A helical minibinder against a Bacteroidales transcriptional repressor

The starting design was a 66-residue minibinder that laid its long first helix across the target, a transcriptional repressor from Bacteroidales (possibly just one domain of it), and touched it with part of a second helix.

Target sequence: MESSEKFLRESGIRPTSTRVLIWEKINEVPFAFSLTDIENLIPDIDRSTIFRTLVVFEEHHLLHSIADGSGALKYCVAKSEEEQHVHITCNICHHTYCCKSLLVPKVEVPEGFQVIETSYVIKGICGECSKKISKYGYDGRQ

Starting binder sequence: SEAEIDEEFRQDATALIAKYGRRMEKAALLGKSRGEIMAIYDEGMGYMMAAMADRPRMLAEYRASQ

A model of the two together, with the target as the first chain:
């Protein structure tokens, strides 16, 4: 709590008790999360307040939003002001992870092309799910 | 304090304006209809109104505690 309060203040965010609580809960989630995920973690705080807090965090570069193909807007904790990095989605558990150590490749676009957005998403099977598949095979109940 | 409550609101408002401004600009660049762009604006205004509604409650509670 004290370190979270200091961290938010140093990030330019007034560290209200609500903002500190939300920040601490977000950091307990090991993968990308939706507004509904946080709403379920903190049922005492209304959806609008949670959303406005996430927007403040995003605008101060503590979070970035991603589209992982699930149809819901999701967020990841950002470690830097870098806005683009690789996201990895598991096709089994449907969790999306932010791979901050992997940078999105820079590519040249044709002359006159206006880039609005770049998204780099790798889809596969996470280590946890891979262990379950390897242990039981394709149909481990057989 | 009242100044801290105003600063909290100001942070909320500034962040909402920036986010929804970017969303509307992107929608316009992608050729979205006027109705679709207005839906984005209306969503942002809803959150702005919620932030504004919280301010009188926080001020009343602060003043009652003085």
């Amino acid at each position: 709590m004290e370190s979270s309060e200091k961290f938010l203040r140093e990030s330019g965010i007034r560290p209200t008790s609500t903002r500190v609580l939300i920040w601490e809960k977000i950091n307990e989630v090991p993968f990308a999360f939706s507004l509904t995920d946080i709403e379920n973690l903190i049922p005492d705080i209304d959806r609008s307040t949670i959303f406005r807090t996430l927007v403040v965090f995003e605008e101060h570069h503590l979070l970035h939003s991603i589209a992982d193909g699930s149809g819901a807007l999701k967020y990841c904790v950002a470690k830097s002001e870098e806005e683009q990095h690789v996201h990895i989605t598991c096709n089994i558990c449907h969790h999306t992870y932010c791979c901050k150590s992997l940078l999105v490749p820079k590519v040249e676009v044709p002359e006159g092309f206006q880039v609005i957005e770049t998204s780099y998403v790798i889809k596969g099977i996470c280590g946890e799910c891979s262990k379950k598949i390897s242990k039981y095979g394709y149909d481990g109940r057989q | 304090s009242e100044a801290e409550i105003d600063e909290e609101f100001r942070q909320d408002a500034t962040a909402l304006i920036a986010k929804y401004g970017r969303r509307m600009e992107k929608a316009a660049l992608l050729g979205k209809s006027r109705g679709e762009i207005m839906a984005i604006y209306d969503e942002g205004m809803g959150y702005m109104m919620a932030a504004m509604a919280d301010r009188p409650r926080m001020l009343a509670e602060y003043r009652a505690s003085q």

Early in the first helix, binder Glu4, Glu7, Glu8, Gln11 and Asp12 faced a basic patch formed by target Arg14, Arg19 and Arg52. Binder Ala15, Leu16, Lys19 and Tyr20 covered the target helix bearing Phe51 and Val55, while Lys26, Leu29 and Leu30 reached target Ile116. From the second helix, Tyr47, Ala51 and Asp54 gathered around target Arg52.

All structures and changes in binding described here were computed, and none was checked by experiment. Each variant was compared with the template, meaning the best design up to that point.

The first variant had threonine in place of binder Leu29 and was predicted to bind far more weakly. Leucine had rested against target Ile116, whereas the variant could not be placed reliably on the target. Threonine is shorter, more polar and less comfortable in a helix, so it may have compromised either that hydrophobic contact or the helix presenting it.

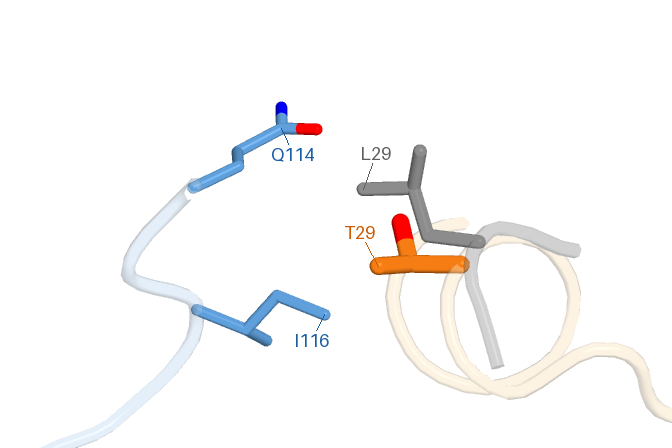
Threonine in place of binder Leu29, overlaid on the earlier pose near target Gln114 and Ile116, with the old side chain gray, the new one orange and target residues blue. The close-ups each come from a single predicted structure, whose polar contacts are dashed; the text counts only contacts that most of the models share.

Glutamine in place of binder Arg10 was predicted to stabilize the complex. Neither residue made a lasting contact with the target, so the contacts offered no explanation. One possibility is that removing a positive charge helped this stretch of helix approach the target's arginines. The variant became the template.

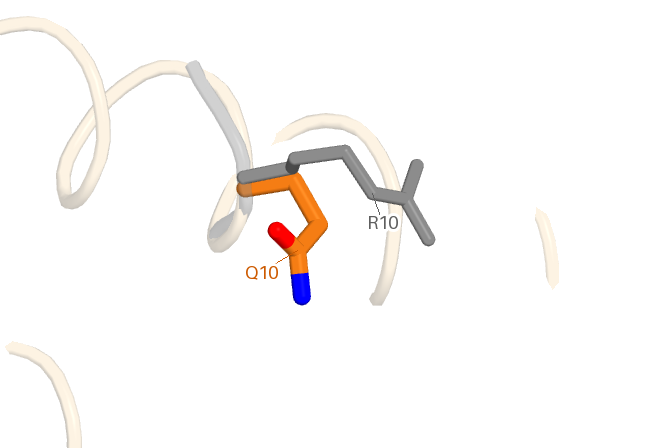
Glutamine in place of binder Arg10, with no target residue near enough to show.

With leucine in place of Tyr47, the binder was expected to be much weaker. The tyrosine had lain against target Ser48, Phe51 and Arg52, and without it no dependable binding arrangement emerged. An aromatic ring offers a broad, flat face to phenylalanine and arginine neighbors, which a branched leucine probably could not reproduce.

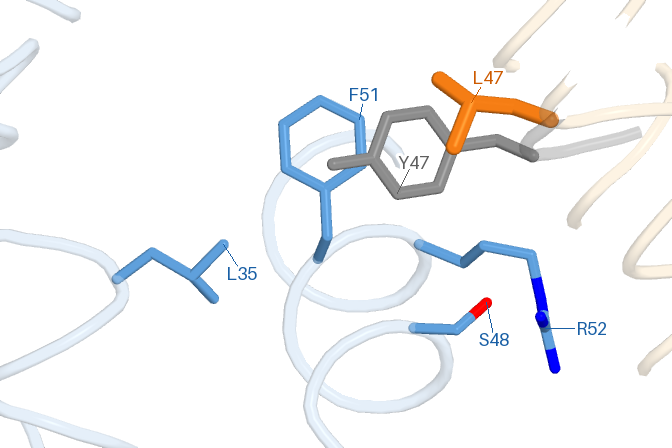
Leucine in place of binder Tyr47, with target Leu35, Ser48, Phe51 and Arg52.

Glutamate in place of binder Ala51 was predicted to destabilize the complex severely. Alanine had sat against target Arg52, so an acid might have seemed a natural partner, yet the variant's position on the target became uncertain. The likely lesson is that a complementary charge helps only where there is room for the side chain carrying it.

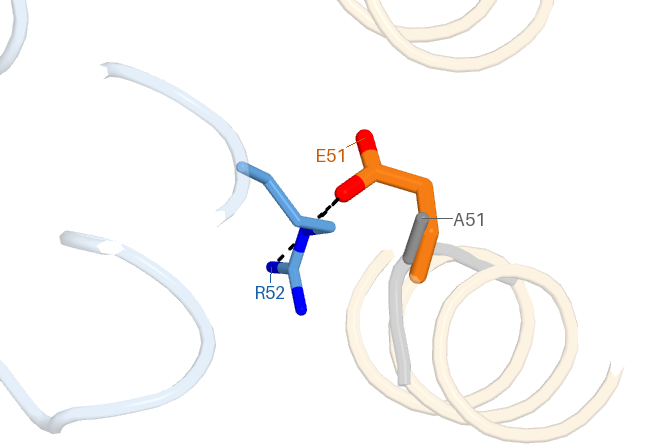
Glutamate in place of binder Ala51, beside target Arg52.

The next variant, with isoleucine in place of binder Met52, was expected to be a stronger binder. Neither side chain engaged the target consistently, and binder Leu29 actually lost its contact with target Ile116. Any benefit was presumably indirect, perhaps through the way the binder's own helices fitted together. This mutation joined Gln10 in the template.

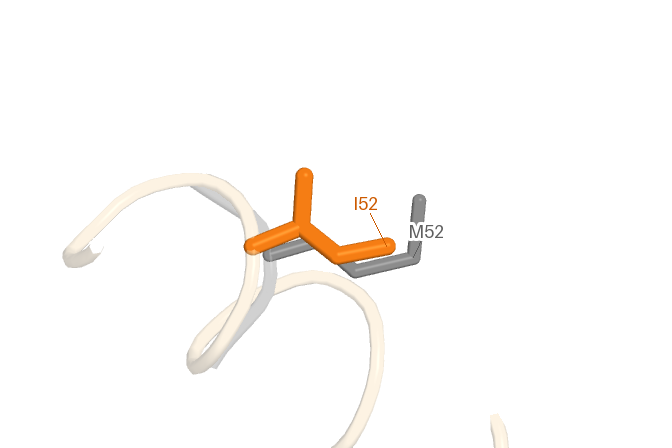
Isoleucine in place of binder Met52, with no target residue close enough to draw.

Isoleucine in place of binder Ala50 gave a variant predicted to bind much more weakly. The alanine had only grazed target Ser48 and Arg52, and the variant had no trustworthy docked structure. A bulky, branched hydrocarbon may have been hard to accommodate next to these polar residues.

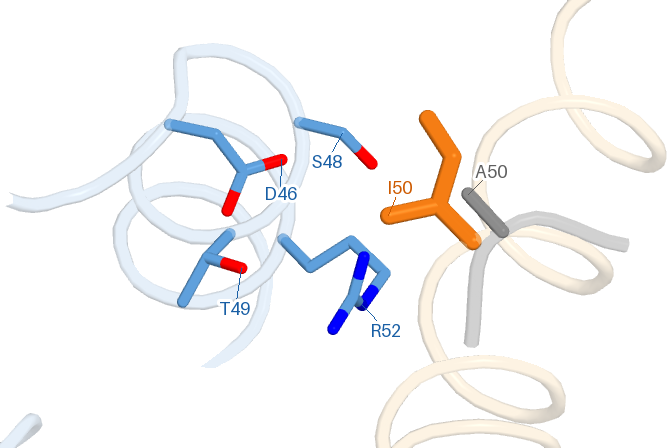
Isoleucine in place of binder Ala50, overlaid on the earlier pose near target Asp46, Ser48, Thr49 and Arg52.

One variant combined glutamate in place of binder Ala3, glutamine in place of Arg55 and glutamate in place of Pro56, and it was predicted to bind more tightly. None of these positions held a stable target contact before or after, but binder Leu29 returned to target Ile116 and binder Tyr47 gained contact with target Arg52. The added negative charge may have suited the basic patch, and losing proline may have steadied the helix, though no single mutation could be credited. All three entered the template.

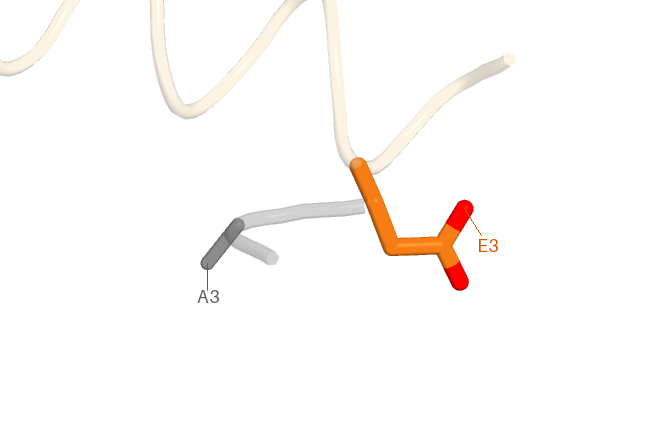
Glutamate in place of binder Ala3, with the old binder overlaid on the new pose and no target residue near enough to show.

A much weaker binder was expected with lysine in place of Ala15. This alanine had nestled against target Val55, Val56 and Glu59, and the lysine variant found no convincing fit. Although Glu59 offered an opposite charge, the valines probably left little space for a long side chain and made poor surroundings for its charged tip.

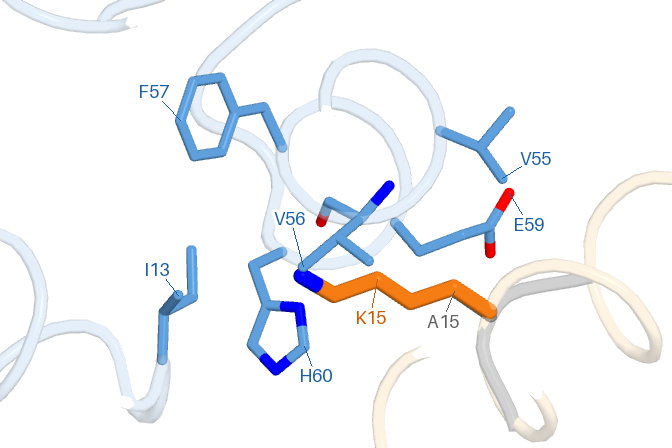
Lysine in place of binder Ala15, overlaid on the earlier pose near target Val55, Val56, Glu59 and their neighbors.

Tryptophan in place of binder Arg22, alanine in place of Leu29 and leucine in place of Ala50 were together predicted to destabilize the complex greatly. In the template, Arg22 formed a salt bridge with target Glu59, Leu29 met target Ile116, and Ala50 lay just at the edge of target Ser48 and Arg52. The variant could not be docked with confidence. Lost charge pairing, lost hydrophobic surface and added bulk were all plausible causes, and their effects could not be separated.

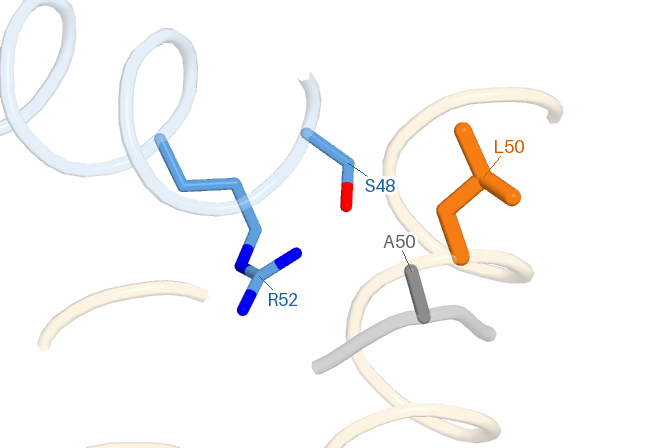
Leucine in place of binder Ala50, with target Ser48 and Arg52.

A variant with glutamate in place of binder Gln11, glutamate in place of Asp12 and histidine in place of Lys19 was predicted to bind about as tightly as the template. Gln11 had hydrogen-bonded to target Arg19 and the backbone of Gly12 and Arg14, and had also touched Ile13. Glu11 kept the backbone bond to Arg14 and formed a salt bridge with Arg19. Glu12 retained the aspartate's salt bridge to target Arg52 but not to Arg19, and now touched Val56.

In the same variant, His19 stayed against target Val55 but lacked the lysine's contact with Phe51 and its salt bridge to Glu58. Binder Glu7 went from leaning on target Arg14 to pairing with its charge. Gains and losses may have balanced, and the template was unchanged.

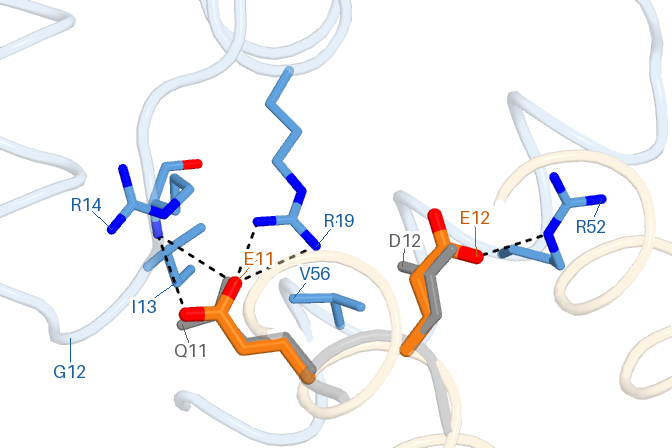
Glutamates in place of binder Gln11 and Asp12, with target Gly12, Ile13, Arg14, Arg19, Arg52 and Val56.

Tyrosine in place of binder Glu7 was expected to make a weaker binder. The ring lay against target Arg14, as the glutamate had, while farther along the helix binder Leu29 lost touch with target Ile116. Preserving the local contact was apparently not enough, perhaps because the negative charge near Arg14 also mattered.

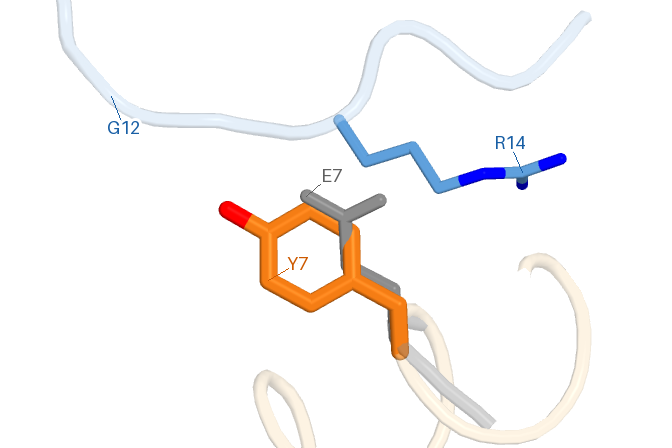
Tyrosine in place of binder Glu7, with target Gly12 and Arg14.

Far weaker binding was predicted for leucine in place of binder Arg22, tryptophan in place of Tyr47 and methionine in place of Ala51. No reliable model of the complex resulted. The mutations removed the partner of target Glu59, enlarged the ring beside target Ser48, Phe51 and Arg52, and lengthened the small side chain against Arg52. Crowding around that arginine would fit the earlier Ala51 result, but any of the three could have been responsible.

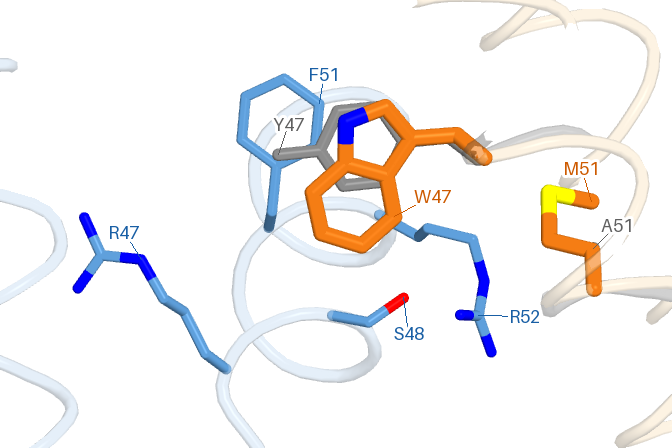
Tryptophan in place of binder Tyr47 and methionine in place of Ala51, overlaid on the earlier pose near target Arg47, Ser48, Phe51 and Arg52.

Phenylalanine in place of binder Glu4 left the predicted stability of the complex essentially unchanged. The glutamate's salt bridge to target Arg14 disappeared, but the ring rested on both Arg14 and Thr16. Extra surface contact seemingly made up for the lost charge at this end of the helix. The template kept Glu4.

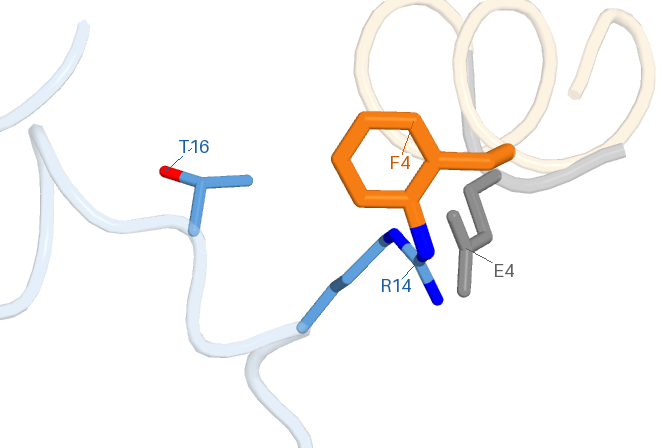
Phenylalanine in place of binder Glu4, with target Arg14 and Thr16.

With tyrosine in place of binder Asp54, the complex was predicted to be strongly destabilized. Aspartate had formed a salt bridge with target Arg52, and the variant settled into no credible pose. Unlike position 4, this site did not accept a ring for an acid, possibly because it needed the charge, lacked the space, or both.

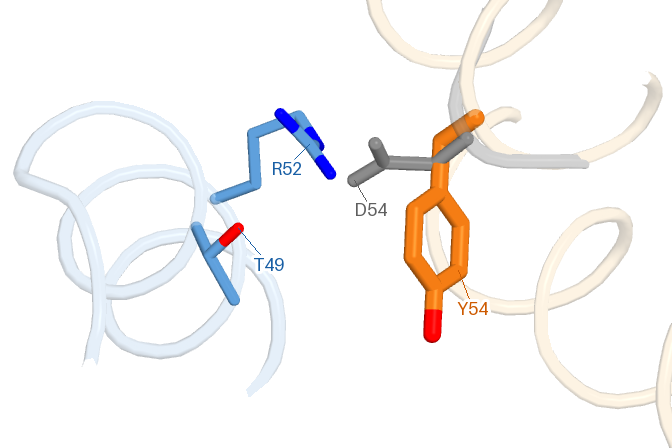
Tyrosine in place of binder Asp54, overlaid on the earlier pose near target Thr49 and Arg52.

Asparagine in place of binder Ser1 was expected to give neither a stronger nor a weaker binder. Both are small polar residues, and at the start of the chain neither held on to the target. The mutation was not carried forward.

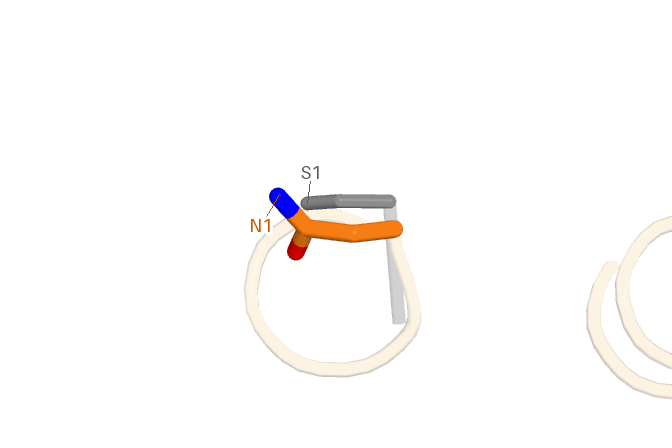
Asparagine in place of binder Ser1, with no target residue within drawing range.

The variant with isoleucine in place of binder Leu16 was predicted to bind more weakly. In this template the leucine only brushed target Arg52 and Val55. Isoleucine made firmer contact with Arg52 but not Val55, and binder Leu29 came away from target Ile116. Branching close to the backbone may have subtly shifted the helix, although the loss at Leu29 had also accompanied a predicted gain earlier and was not a sufficient explanation.

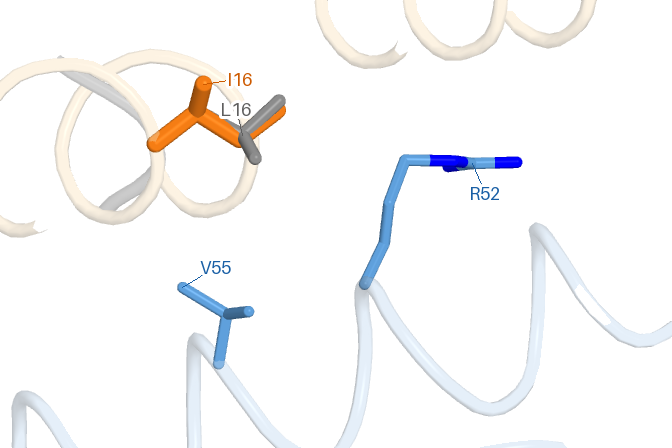
Isoleucine in place of binder Leu16, with target Arg52 and Val55.

Aspartate in place of binder Ala50 made no appreciable difference to predicted binding. Where alanine had scarcely reached target Ser48 and Arg52, aspartate touched Ser48 and hydrogen-bonded to it. Set beside the isoleucine result, this suggested that the site tolerated a short polar group better than a bulky hydrophobic one. The new bond may only have repaid the cost of shedding water, and Ala50 was retained.

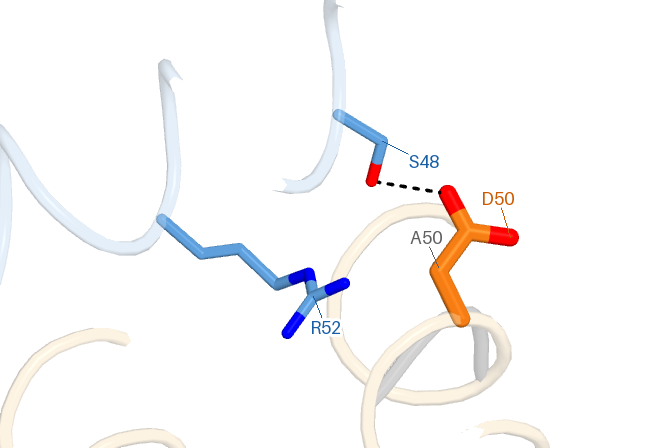
Aspartate in place of binder Ala50, with target Ser48 and Arg52.

The best design overall carried Glu3, Gln10, Ile52, Gln55 and Glu56, and was predicted to bind far more tightly than the starting design, with a confidently modelled interface.

Final binder sequence: SEEEIDEEFQQDATALIAKYGRRMEKAALLGKSRGEIMAIYDEGMGYMMAAIADQERMLAEYRASQ

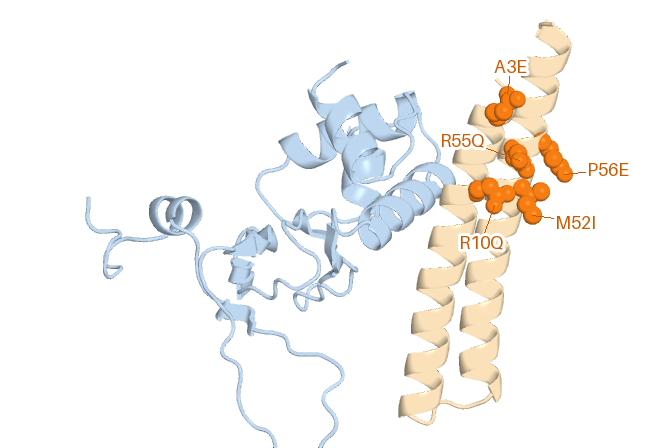
The final complex, with the target pale blue, the binder pale orange and the side chains that differ from the start as orange spheres.

For this target, the predictions favored keeping the central contacts and improving the binder around them, since every retained mutation lay away from direct contact. Acidic and polar side chains at binder positions 7, 8, 11, 12 and 54 suited the region around target Arg14, Arg19 and Arg52, while position 4 accepted either glutamate or phenylalanine. The models favored tyrosine at 47 against target Phe51 and Arg52, small alanines at 15 and 51, and leucine at 16. They also favored leucine at 29, which joined Lys26 and Leu30 at target Ile116. Binder Lys19, Arg22 and Lys26 paired with target Glu58, Glu59 and Glu117, respectively, though none was tested alone.

The changes to avoid, by these predictions, were long side chains at 15 or 51 even with a complementary charge, hydrophobic bulk at 50, tyrosine at 7 or 54, branching near the backbone at 16 or 29, and leucine in place of the ring at 47.